# Editing a minibinder against a pyruvate:ferredoxin oxidoreductase core domain protein

The target was a pyruvate:ferredoxin oxidoreductase core domain-containing protein from the Terrabacteria group.

Target sequence: MEEHNLRLKKKYDEITKNEVRYELINTDDAEYILVAYGTMARICRSAILTLREEGIKVGMIRPITLWPFPNEAFDKIAKNGKGILVCELSLGQMIQDVKIAVNGRYPIHFYGRAGGIIPEPIEIVKEIKKIKEGKYNE

Starting minibinder, 63 residues: GSFLSYYFKSPEAAYYFAEELQRRIDELEEKIEEGDEEAFYYYDEVYSLFYEARRLYYALAAQ

This is the structural model for those sequences.
């Protein structure tokens, strides 16, 4: 029954009203934003260093609370931001939350690796360069 | 993911499990900040399980 499901959702929404936590890394001047957590976030930190040494202004949003998702973090992207790359060690779990938070304000790209394969930072560097050059294909 | 549906049959159970996993993430964050690199190996697994539990909650709540 729709009324029962709506009442249950409302109850859980009230219970899950928690303080959101997230980290912003070099986002103030970033043209491109990586979004990652866990091991992937460590890989992305290394990629940012390489990209910035090459003159490409990349930052990262690292969500810590996932429920509720820290939507407000995505309001802090520089106004001239050109795109977002969501990086996961999965086939896409967080990217849906990011799409909702961004609400169409920026192009969103995805990099995923499954099966316990941990990419090198150079893989992320290559993906950002493809996006910058307009050569990104899913 | 699909194995959670064998253990949790109500949206309440799935919700509380997801909430527990978020608290576990918070604990792992603290341990990692303290230099406990062993905690880091569980980190991605707990995040993945959290997303599965949250997905199950929404599926059960939607009926």
């Amino acid at each position: 029954m729709e009324e029962h499901n709506l009442r249950l959702k409302k109850k859980y929404d009230e219970i899950t009203k928690n303080e959101v936590r997230y980290e912003l890394i070099n986002t103030d001047d970033a043209e491109y934003i990586l979004v990652a957590y866990g091991t992937m976030a460590r890989i992305c930190r290394s990629a940012i260093l390489t990209l910035r040494e090459e003159g490409i202004k990349v930052g990262m949003i690292r969500p810590i609370t996932l429920w509720p998702f820290p939507n407000e973090a995505f309001d802090k992207i520089a106004k001239n931001g050109k795109g977002i790359l969501v990086c996961e060690l999965s086939l896409g779990q967080m990217i849906q939350d990011v799409k909702i938070a961004v609400n169409g304000r920026y192009p969103i790209h995805f990099y995923g690796r499954a099966g316990g394969i941990i990419p090198e930072p150079i893989e992320i560097v290559k993906e950002i360069k493809k996006i910058k050059e307009g050569k990104y294909n899913e | 993911g699909s194995f959670l549906s064998y253990y949790f049959k109500s949206p309440e159970a799935a919700y509380y499990f997801a909430e527990e996993l978020q608290r576990r993430i918070d604990e792992l964050e603290e341990k990692i900040e303290e230099g406990d690199e062993e905690a880091f190996y569980y980190y991605d697994e707990v995040y993945s399980l959290f997303y599965e539990a949250r997905r199950l909650y929404y599926a059960l709540a939607a009926q």

The site combined target helices and loops, with nonpolar surface at Tyr12, Tyr37, Leu66 and Trp67 and polar groups at Thr39, Arg42, Gln93 and Asp97. The binder faced it with its second and third helices.

All structures and binding effects described here were computed, and none was measured. Each candidate was made from, and compared with, the parent sequence, meaning the best design up to that point.

## 1. p.Tyr51Asp

The p.Tyr51Asp edit was predicted to make the binder bind the target worse. On the binder's third helix, Tyr51 had rested against target Tyr37, Leu66, Gln93 and Met94 and hydrogen-bonded to Asp97. The candidate could not be placed reliably, but aspartate probably gave up the ring's packing while bringing a negative charge toward target Asp97. The parent sequence stayed.

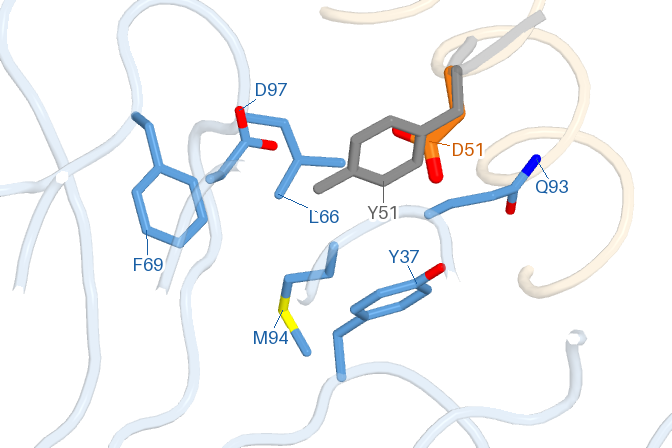
The p.Tyr51Asp edit laid onto the parent's pose, with the old side chain gray, the new one orange and target residues, including Tyr37, Met94 and Asp97, blue. Each close-up shows one of several predicted models, with close polar atoms joined by dashes; the text follows the consensus of the predictions, so the two can differ.

## 2. p.Tyr57Pro

Per the model, binding after p.Tyr57Pro moved downward relative to the parent sequence. Binder Tyr57 had lain against target Tyr12 and Trp67, and no dependable arrangement emerged with proline. Proline lacks both an aromatic ring and a backbone amide hydrogen, so it may have cost packing and distorted the third helix. The edit was dropped.

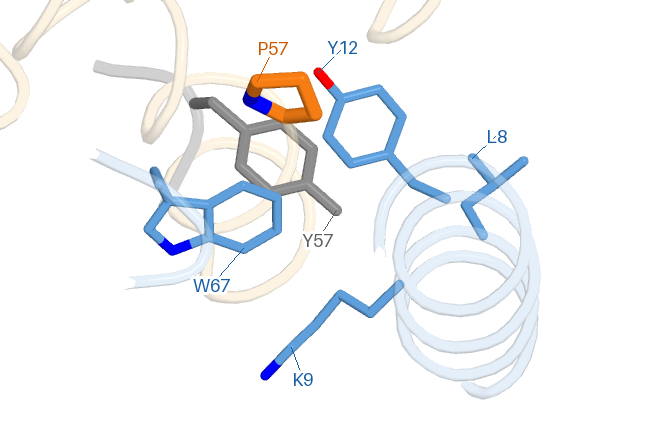
The p.Tyr57Pro edit with target Leu8, Lys9, Tyr12 and Trp67.

## 3. p.Ala62Tyr

The bottom line on p.Ala62Tyr was essentially unaffected predicted binding. At the end of the binder's third helix, neither alanine nor tyrosine touched the target consistently. Binder Tyr16 picked up a contact with target Tyr12 without evident benefit, and the parent sequence stood.

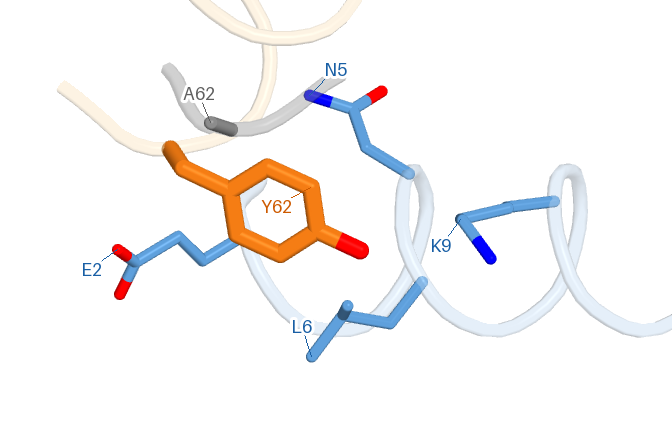
The p.Ala62Tyr edit with target Glu2, Asn5, Leu6 and Lys9.

## 4. p.Glu19Tyr/p.Tyr51Leu/p.Arg54Tyr

In the prediction, the p.Glu19Tyr/p.Tyr51Leu/p.Arg54Tyr candidate looked like a far worse binder than the parent sequence. Binder Glu19, on the second helix, had only grazed target Ile15, whereas binder Tyr51 and Arg54 had engaged target Asp97 through a hydrogen bond and a salt bridge, respectively. Leucine's side chain cannot hydrogen-bond and tyrosine carries no positive charge, which suggested a cause. However, the new contacts were uncertain and no edit was isolated. All were discarded.

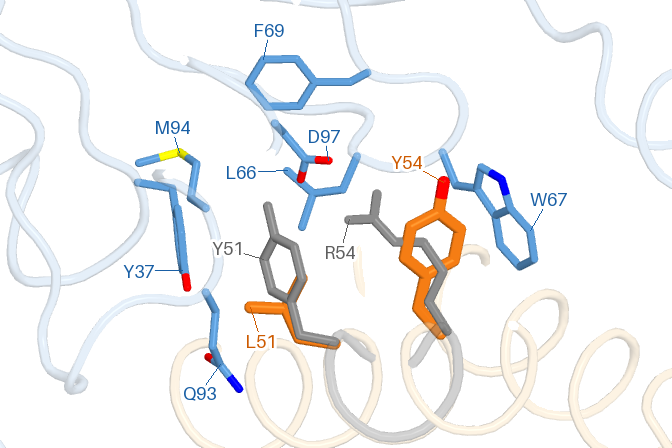
The p.Tyr51Leu/p.Arg54Tyr edits laid onto the parent's pose, with target Tyr37, Leu66, Trp67 and Asp97.

## 5. p.Tyr15Trp/p.Glu37Asp/p.Gln63His

The p.Tyr15Trp/p.Glu37Asp/p.Gln63His candidate lost predicted affinity. Tyr15, on the binder's second helix, had nestled among target Tyr12, Ile15 and Trp67. Binder Glu37 had merely brushed target Arg42, and the binder's terminal Gln63 had no regular partner. The larger tryptophan may have fitted poorly, but with combined edits and no trustworthy placement, that remained a guess. None was kept.

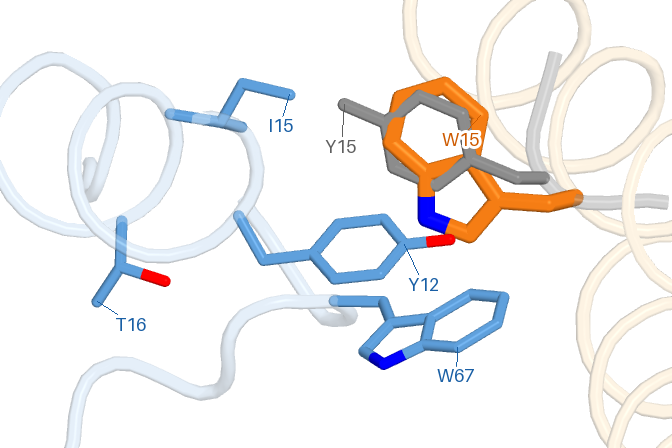
The p.Tyr15Trp edit with target Tyr12, Ile15, Thr16 and Trp67.

## 6. p.Ala61Thr

With p.Ala61Thr, the binder was predicted to bind about as well as before. The backbone of binder Ala61, late in the third helix, had hydrogen-bonded to target Asn5, while threonine made no lasting contact. That peripheral bond therefore seemed to contribute little. The parent sequence was retained.

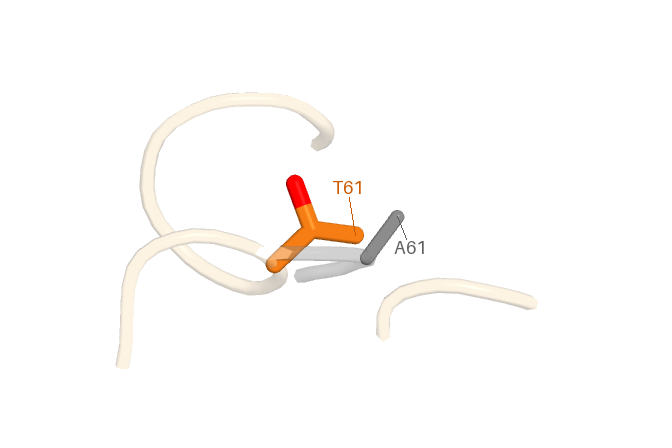
The p.Ala61Thr edit, with no target residue near enough to draw.

## 7. p.Phe40Tyr/p.Arg54Tyr/p.Ala61Tyr

Modelled binding after p.Phe40Tyr/p.Arg54Tyr/p.Ala61Tyr fell below that of the parent sequence. Along the binder's third helix, Phe40 had leaned on target Thr39 and Arg42, Arg54 had paired with target Asp97, and the Ala61 backbone had bonded to target Asn5. The candidate's position on the target was unresolved. Removal of the arginine's charge was a plausible cause, though the other tyrosines could also have contributed. The set was dropped.

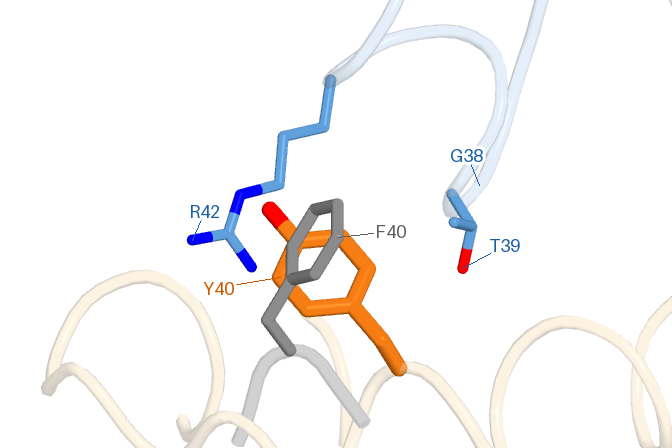
The p.Phe40Tyr edit with target Gly38, Thr39 and Arg42.

## 8. p.Arg54Ala

The verdict on p.Arg54Ala was much poorer predicted binding. Binder Arg54 had hydrogen-bonded to the backbone of target Leu66, lain against Trp67 and formed a salt bridge with Asp97. Arginine suits such a spot because its long chain can cover an aromatic ring while its charged tip donates hydrogen bonds. Alanine offers neither reach nor charge, and the candidate found no reliable placement. This lone edit showed the position's importance, and arginine stayed.

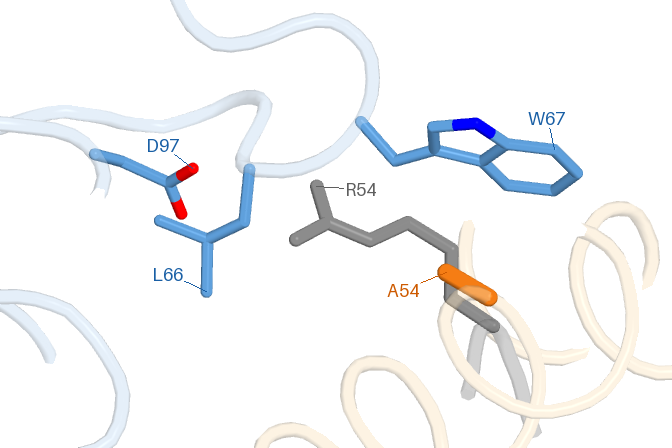
The p.Arg54Ala edit with target Leu66, Trp67 and Asp97.

## 9. p.Pro11Phe/p.Asp26Gly/p.Glu29Trp

The p.Pro11Phe/p.Asp26Gly/p.Glu29Trp candidate looked, as modelled, like a weaker binder than the parent sequence. On the binder's second helix, Pro11 had touched target Leu8, while Asp26 and Glu29 had formed salt bridges with target Arg21 and Arg62, respectively. Lost charges, glycine's flexibility or added aromatic bulk could each have hurt, and no convincing complex emerged to distinguish them. The edits were set aside.

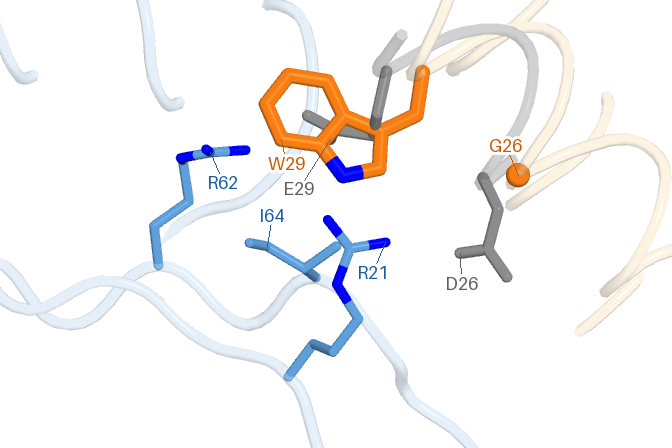
The p.Asp26Gly/p.Glu29Trp edits with target Arg21, Arg62 and Ile64.

## 10. p.Asp44Gln

The p.Asp44Gln candidate gained predicted affinity and became the parent sequence. On the binder's third helix, Asp44 had hydrogen-bonded to target Thr39, whereas Gln44 bonded to the backbone of target Leu89 and Arg113. Glutamine is longer and, unlike aspartate, can donate hydrogen bonds to backbone carbonyls, which probably suited this patch.

The binder also shifted. Its Ile25 and Asp26 met target Tyr37, and its Glu29 met target Gly38. The salt bridges to target Arg21 and Arg62 disappeared, and binder Phe40 left target Thr39, so the gain may have reflected the whole rearrangement.

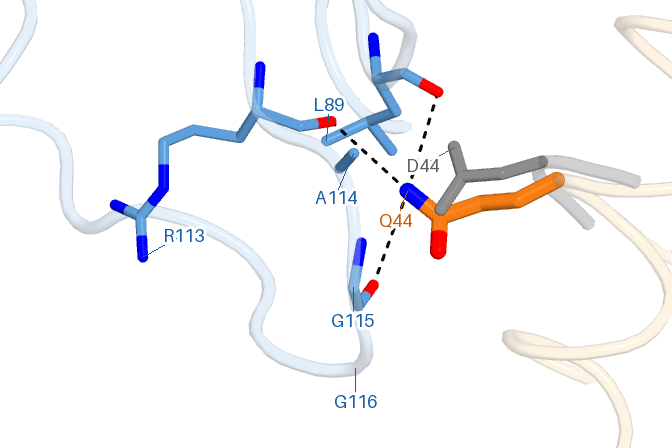
The p.Asp44Gln edit, the old binder laid onto the new pose, with target Leu89 and Arg113 through Gly116.

## 11. p.Ile32Tyr

The p.Ile32Tyr edit made no real difference to how well the binder was predicted to bind. On the binder's second helix, Ile32 had skimmed target Thr39 and Ile118, and tyrosine settled against both. The contacts did not explain why fuller packing brought no gain. The parent sequence stood.

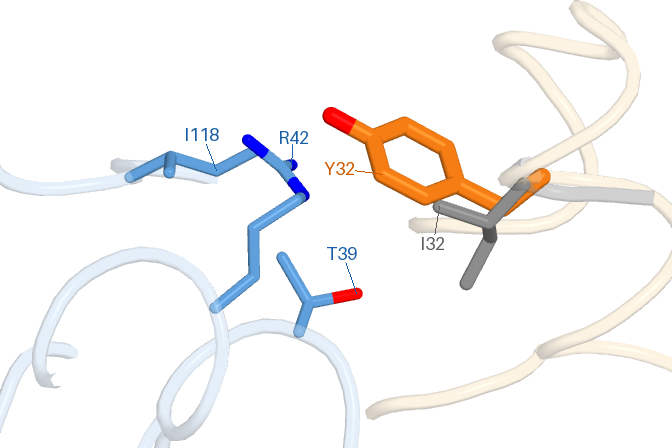
The p.Ile32Tyr edit, the old binder laid onto the new pose, with target Thr39, Arg42 and Ile118.

## 12. p.Glu19Leu/p.Gln22Glu/p.Phe40Leu

Per the model, binding after p.Glu19Leu/p.Gln22Glu/p.Phe40Leu moved upward. On the binder's second helix, Leu19 lightly touched target Trp67, where glutamate had lacked a steady partner. Binder Gln22 had only brushed target Leu66 and Trp67, but Glu22 hydrogen-bonded to the Leu66 backbone, plausibly because a carboxylate readily accepts bonds from backbone amides.

Binder Leu40 preserved phenylalanine's packing against the target loop at Gly116, Ile117 and Ile118, though not against Leu89. No edit could be credited alone, and all three entered the parent sequence.

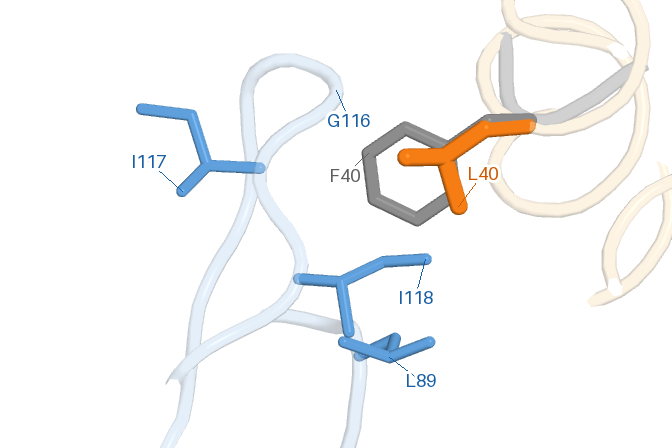
The p.Phe40Leu edit, the old binder laid onto the new pose, with target Leu89, Gly116, Ile117 and Ile118.

## 13. p.Asp26Lys/p.Glu29Asp/p.Ile32Val

The bottom line on p.Asp26Lys/p.Glu29Asp/p.Ile32Val was improved predicted binding. Binder Lys26 gave up aspartate's hydrogen bond to target Tyr37 and made only glancing contact. Binder Asp29 preserved glutamate's hydrogen bonds to target Thr39 and added one through its own backbone. Binder Val32 sat against target Thr39 and Ile118, which isoleucine had scarcely reached, and binder Ile25 gained contact with target Leu66.

Shorter side chains may have let the second helix settle closer, although no edit was tested alone. The set was carried forward as the parent sequence.

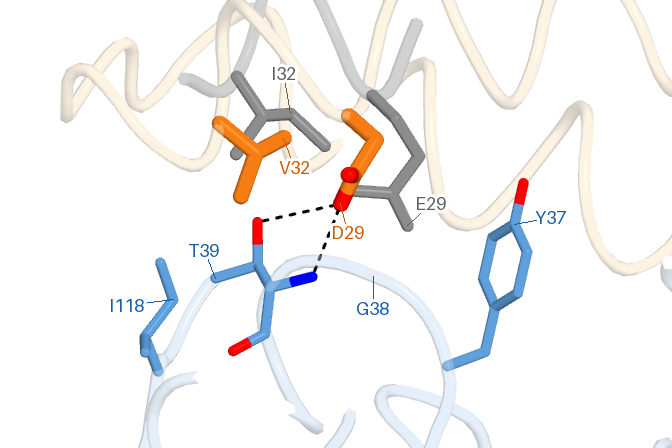
The p.Glu29Asp/p.Ile32Val edits with target Tyr37, Gly38, Thr39 and Ile118.

## 14. p.Leu19Met/p.Glu33Met/p.Tyr57Phe

The p.Leu19Met/p.Glu33Met/p.Tyr57Phe candidate looked about equal to the parent sequence in predicted binding. Binder Leu19 had by now settled on target Trp67, a contact methionine lost. Binder Met33, on the second helix, exchanged glutamate's salt bridge with target Arg42 for a bond from its own backbone, plus packing on target Gly38 and Thr39. Binder Phe57 still lay against target Tyr12 and Trp67, suggesting that the ring mattered more than the hydroxyl.

Binder Glu22 and Asp29 also lost some hydrogen bonding. Gains and losses may have cancelled, and none of the edits was kept.

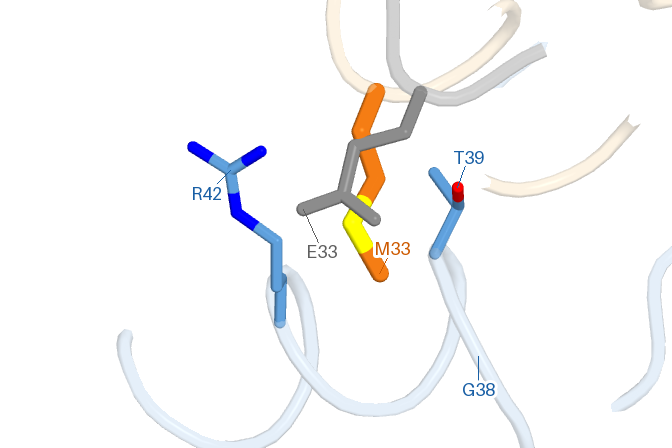
The p.Glu33Met edit with target Gly38, Thr39 and Arg42.

## 15. p.Glu37Ile

The p.Glu37Ile candidate roughly kept its predicted affinity. Early in the binder's third helix, Glu37 had no persistent target contact, and isoleucine only grazed target Gly116, probably burying too little surface to matter. Binder Tyr15 lost its contact with target Thr16. The parent sequence remained.

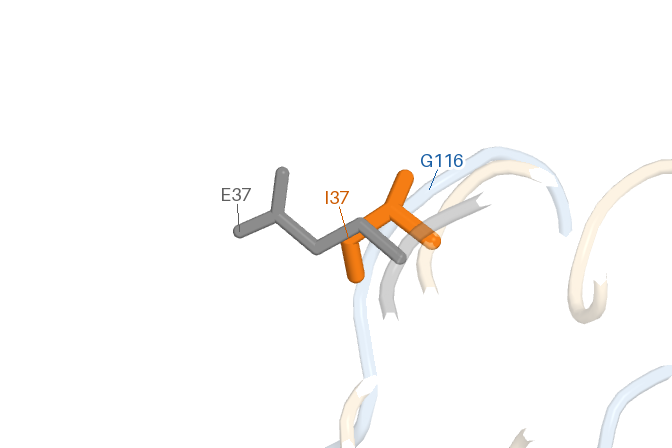
The p.Glu37Ile edit with target Gly116.

## 16. p.Glu12Leu

With p.Glu12Leu, the binder was predicted to bind much as before. Glu12, early in the binder's second helix, had rested on target Tyr12, whereas leucine just reached target Asn5. Binder Tyr15 again parted from target Thr16. Neither lost contact appeared decisive, and the edit was not adopted.

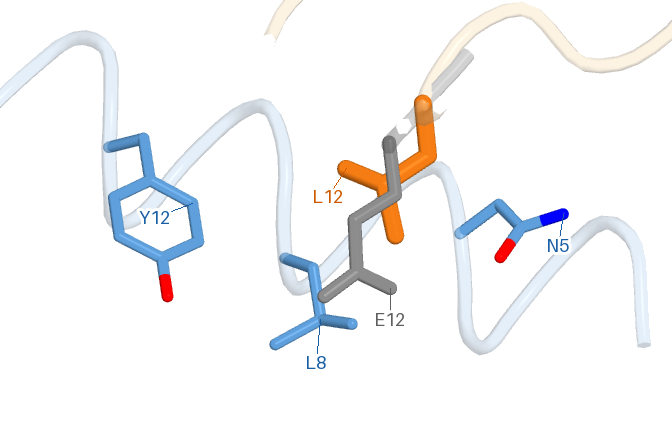
The p.Glu12Leu edit with target Asn5, Leu8 and Tyr12.

## 17. p.Ser48Ala

Modelled binding after p.Ser48Ala moved neither clearly up nor down. On the binder's third helix, Ser48 had hydrogen-bonded to target Gln93, which alanine hardly touched, and binder Tyr15 lost contact with target Thr16. The serine's bond may have been worth little because water can satisfy the same groups. The parent sequence was unchanged.

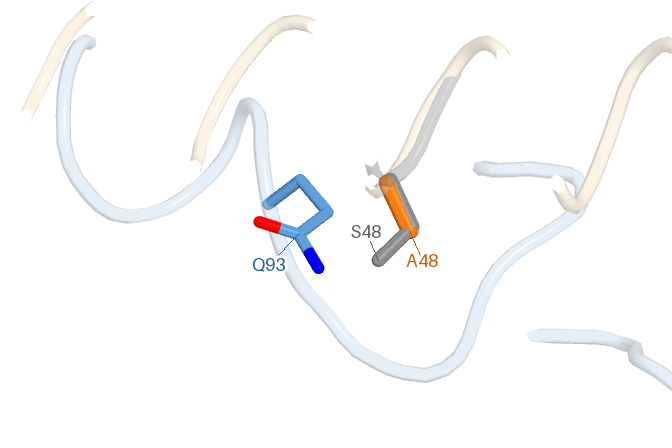
The p.Ser48Ala edit with target Gln93.

## The resulting design

Candidate 13 was the best overall, with far better predicted binding than the starting design and a confidently modelled interface. It carried p.Glu19Leu/p.Gln22Glu/p.Asp26Lys/p.Glu29Asp/p.Ile32Val/p.Phe40Leu/p.Asp44Gln.

Final sequence: GSFLSYYFKSPEAAYYFALELERRIKELDEKVEEGDEEALYYYQEVYSLFYEARRLYYALAAQ

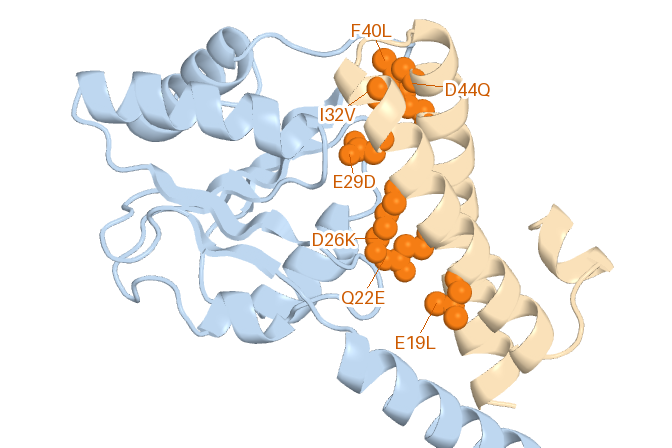
The whole final complex, with the target pale blue, the binder pale orange and side chains that differ from the start as orange spheres.

## What the predictions favored

Around target Leu66, Trp67 and Asp97, the predictions favored arginine at binder position 54 amid aromatic side chains. Binder Tyr15, Phe50, Tyr57 and Tyr58 surrounded target Trp67, while binder Tyr51 covered target Gln93 and Met94. Phenylalanine appeared acceptable at position 57 within a combined edit.

The target's exposed backbone suited polar partners. Binder Gln44, bonding to target Leu89, Arg113 and Gly116, was the only improvement traced to a single edit. Grouped edits supported binder Glu22 at target Leu66 and Trp67, binder Asp29 at target Thr39, and the binder's compact, nonpolar Val32 and Leu40 against target Ile118.

The predictions argued against replacing binder Arg54, placing aspartate at position 51 or putting proline at position 57. The single substitutions tried at binder positions 12, 37, 48, 61 and 62 changed little, as did tyrosine at 32. Overall, the modelled target favored an intact arginine and aromatic core, flanked by hydrogen-bonding side chains that reached its backbone and modest aliphatic ones that fitted its loop.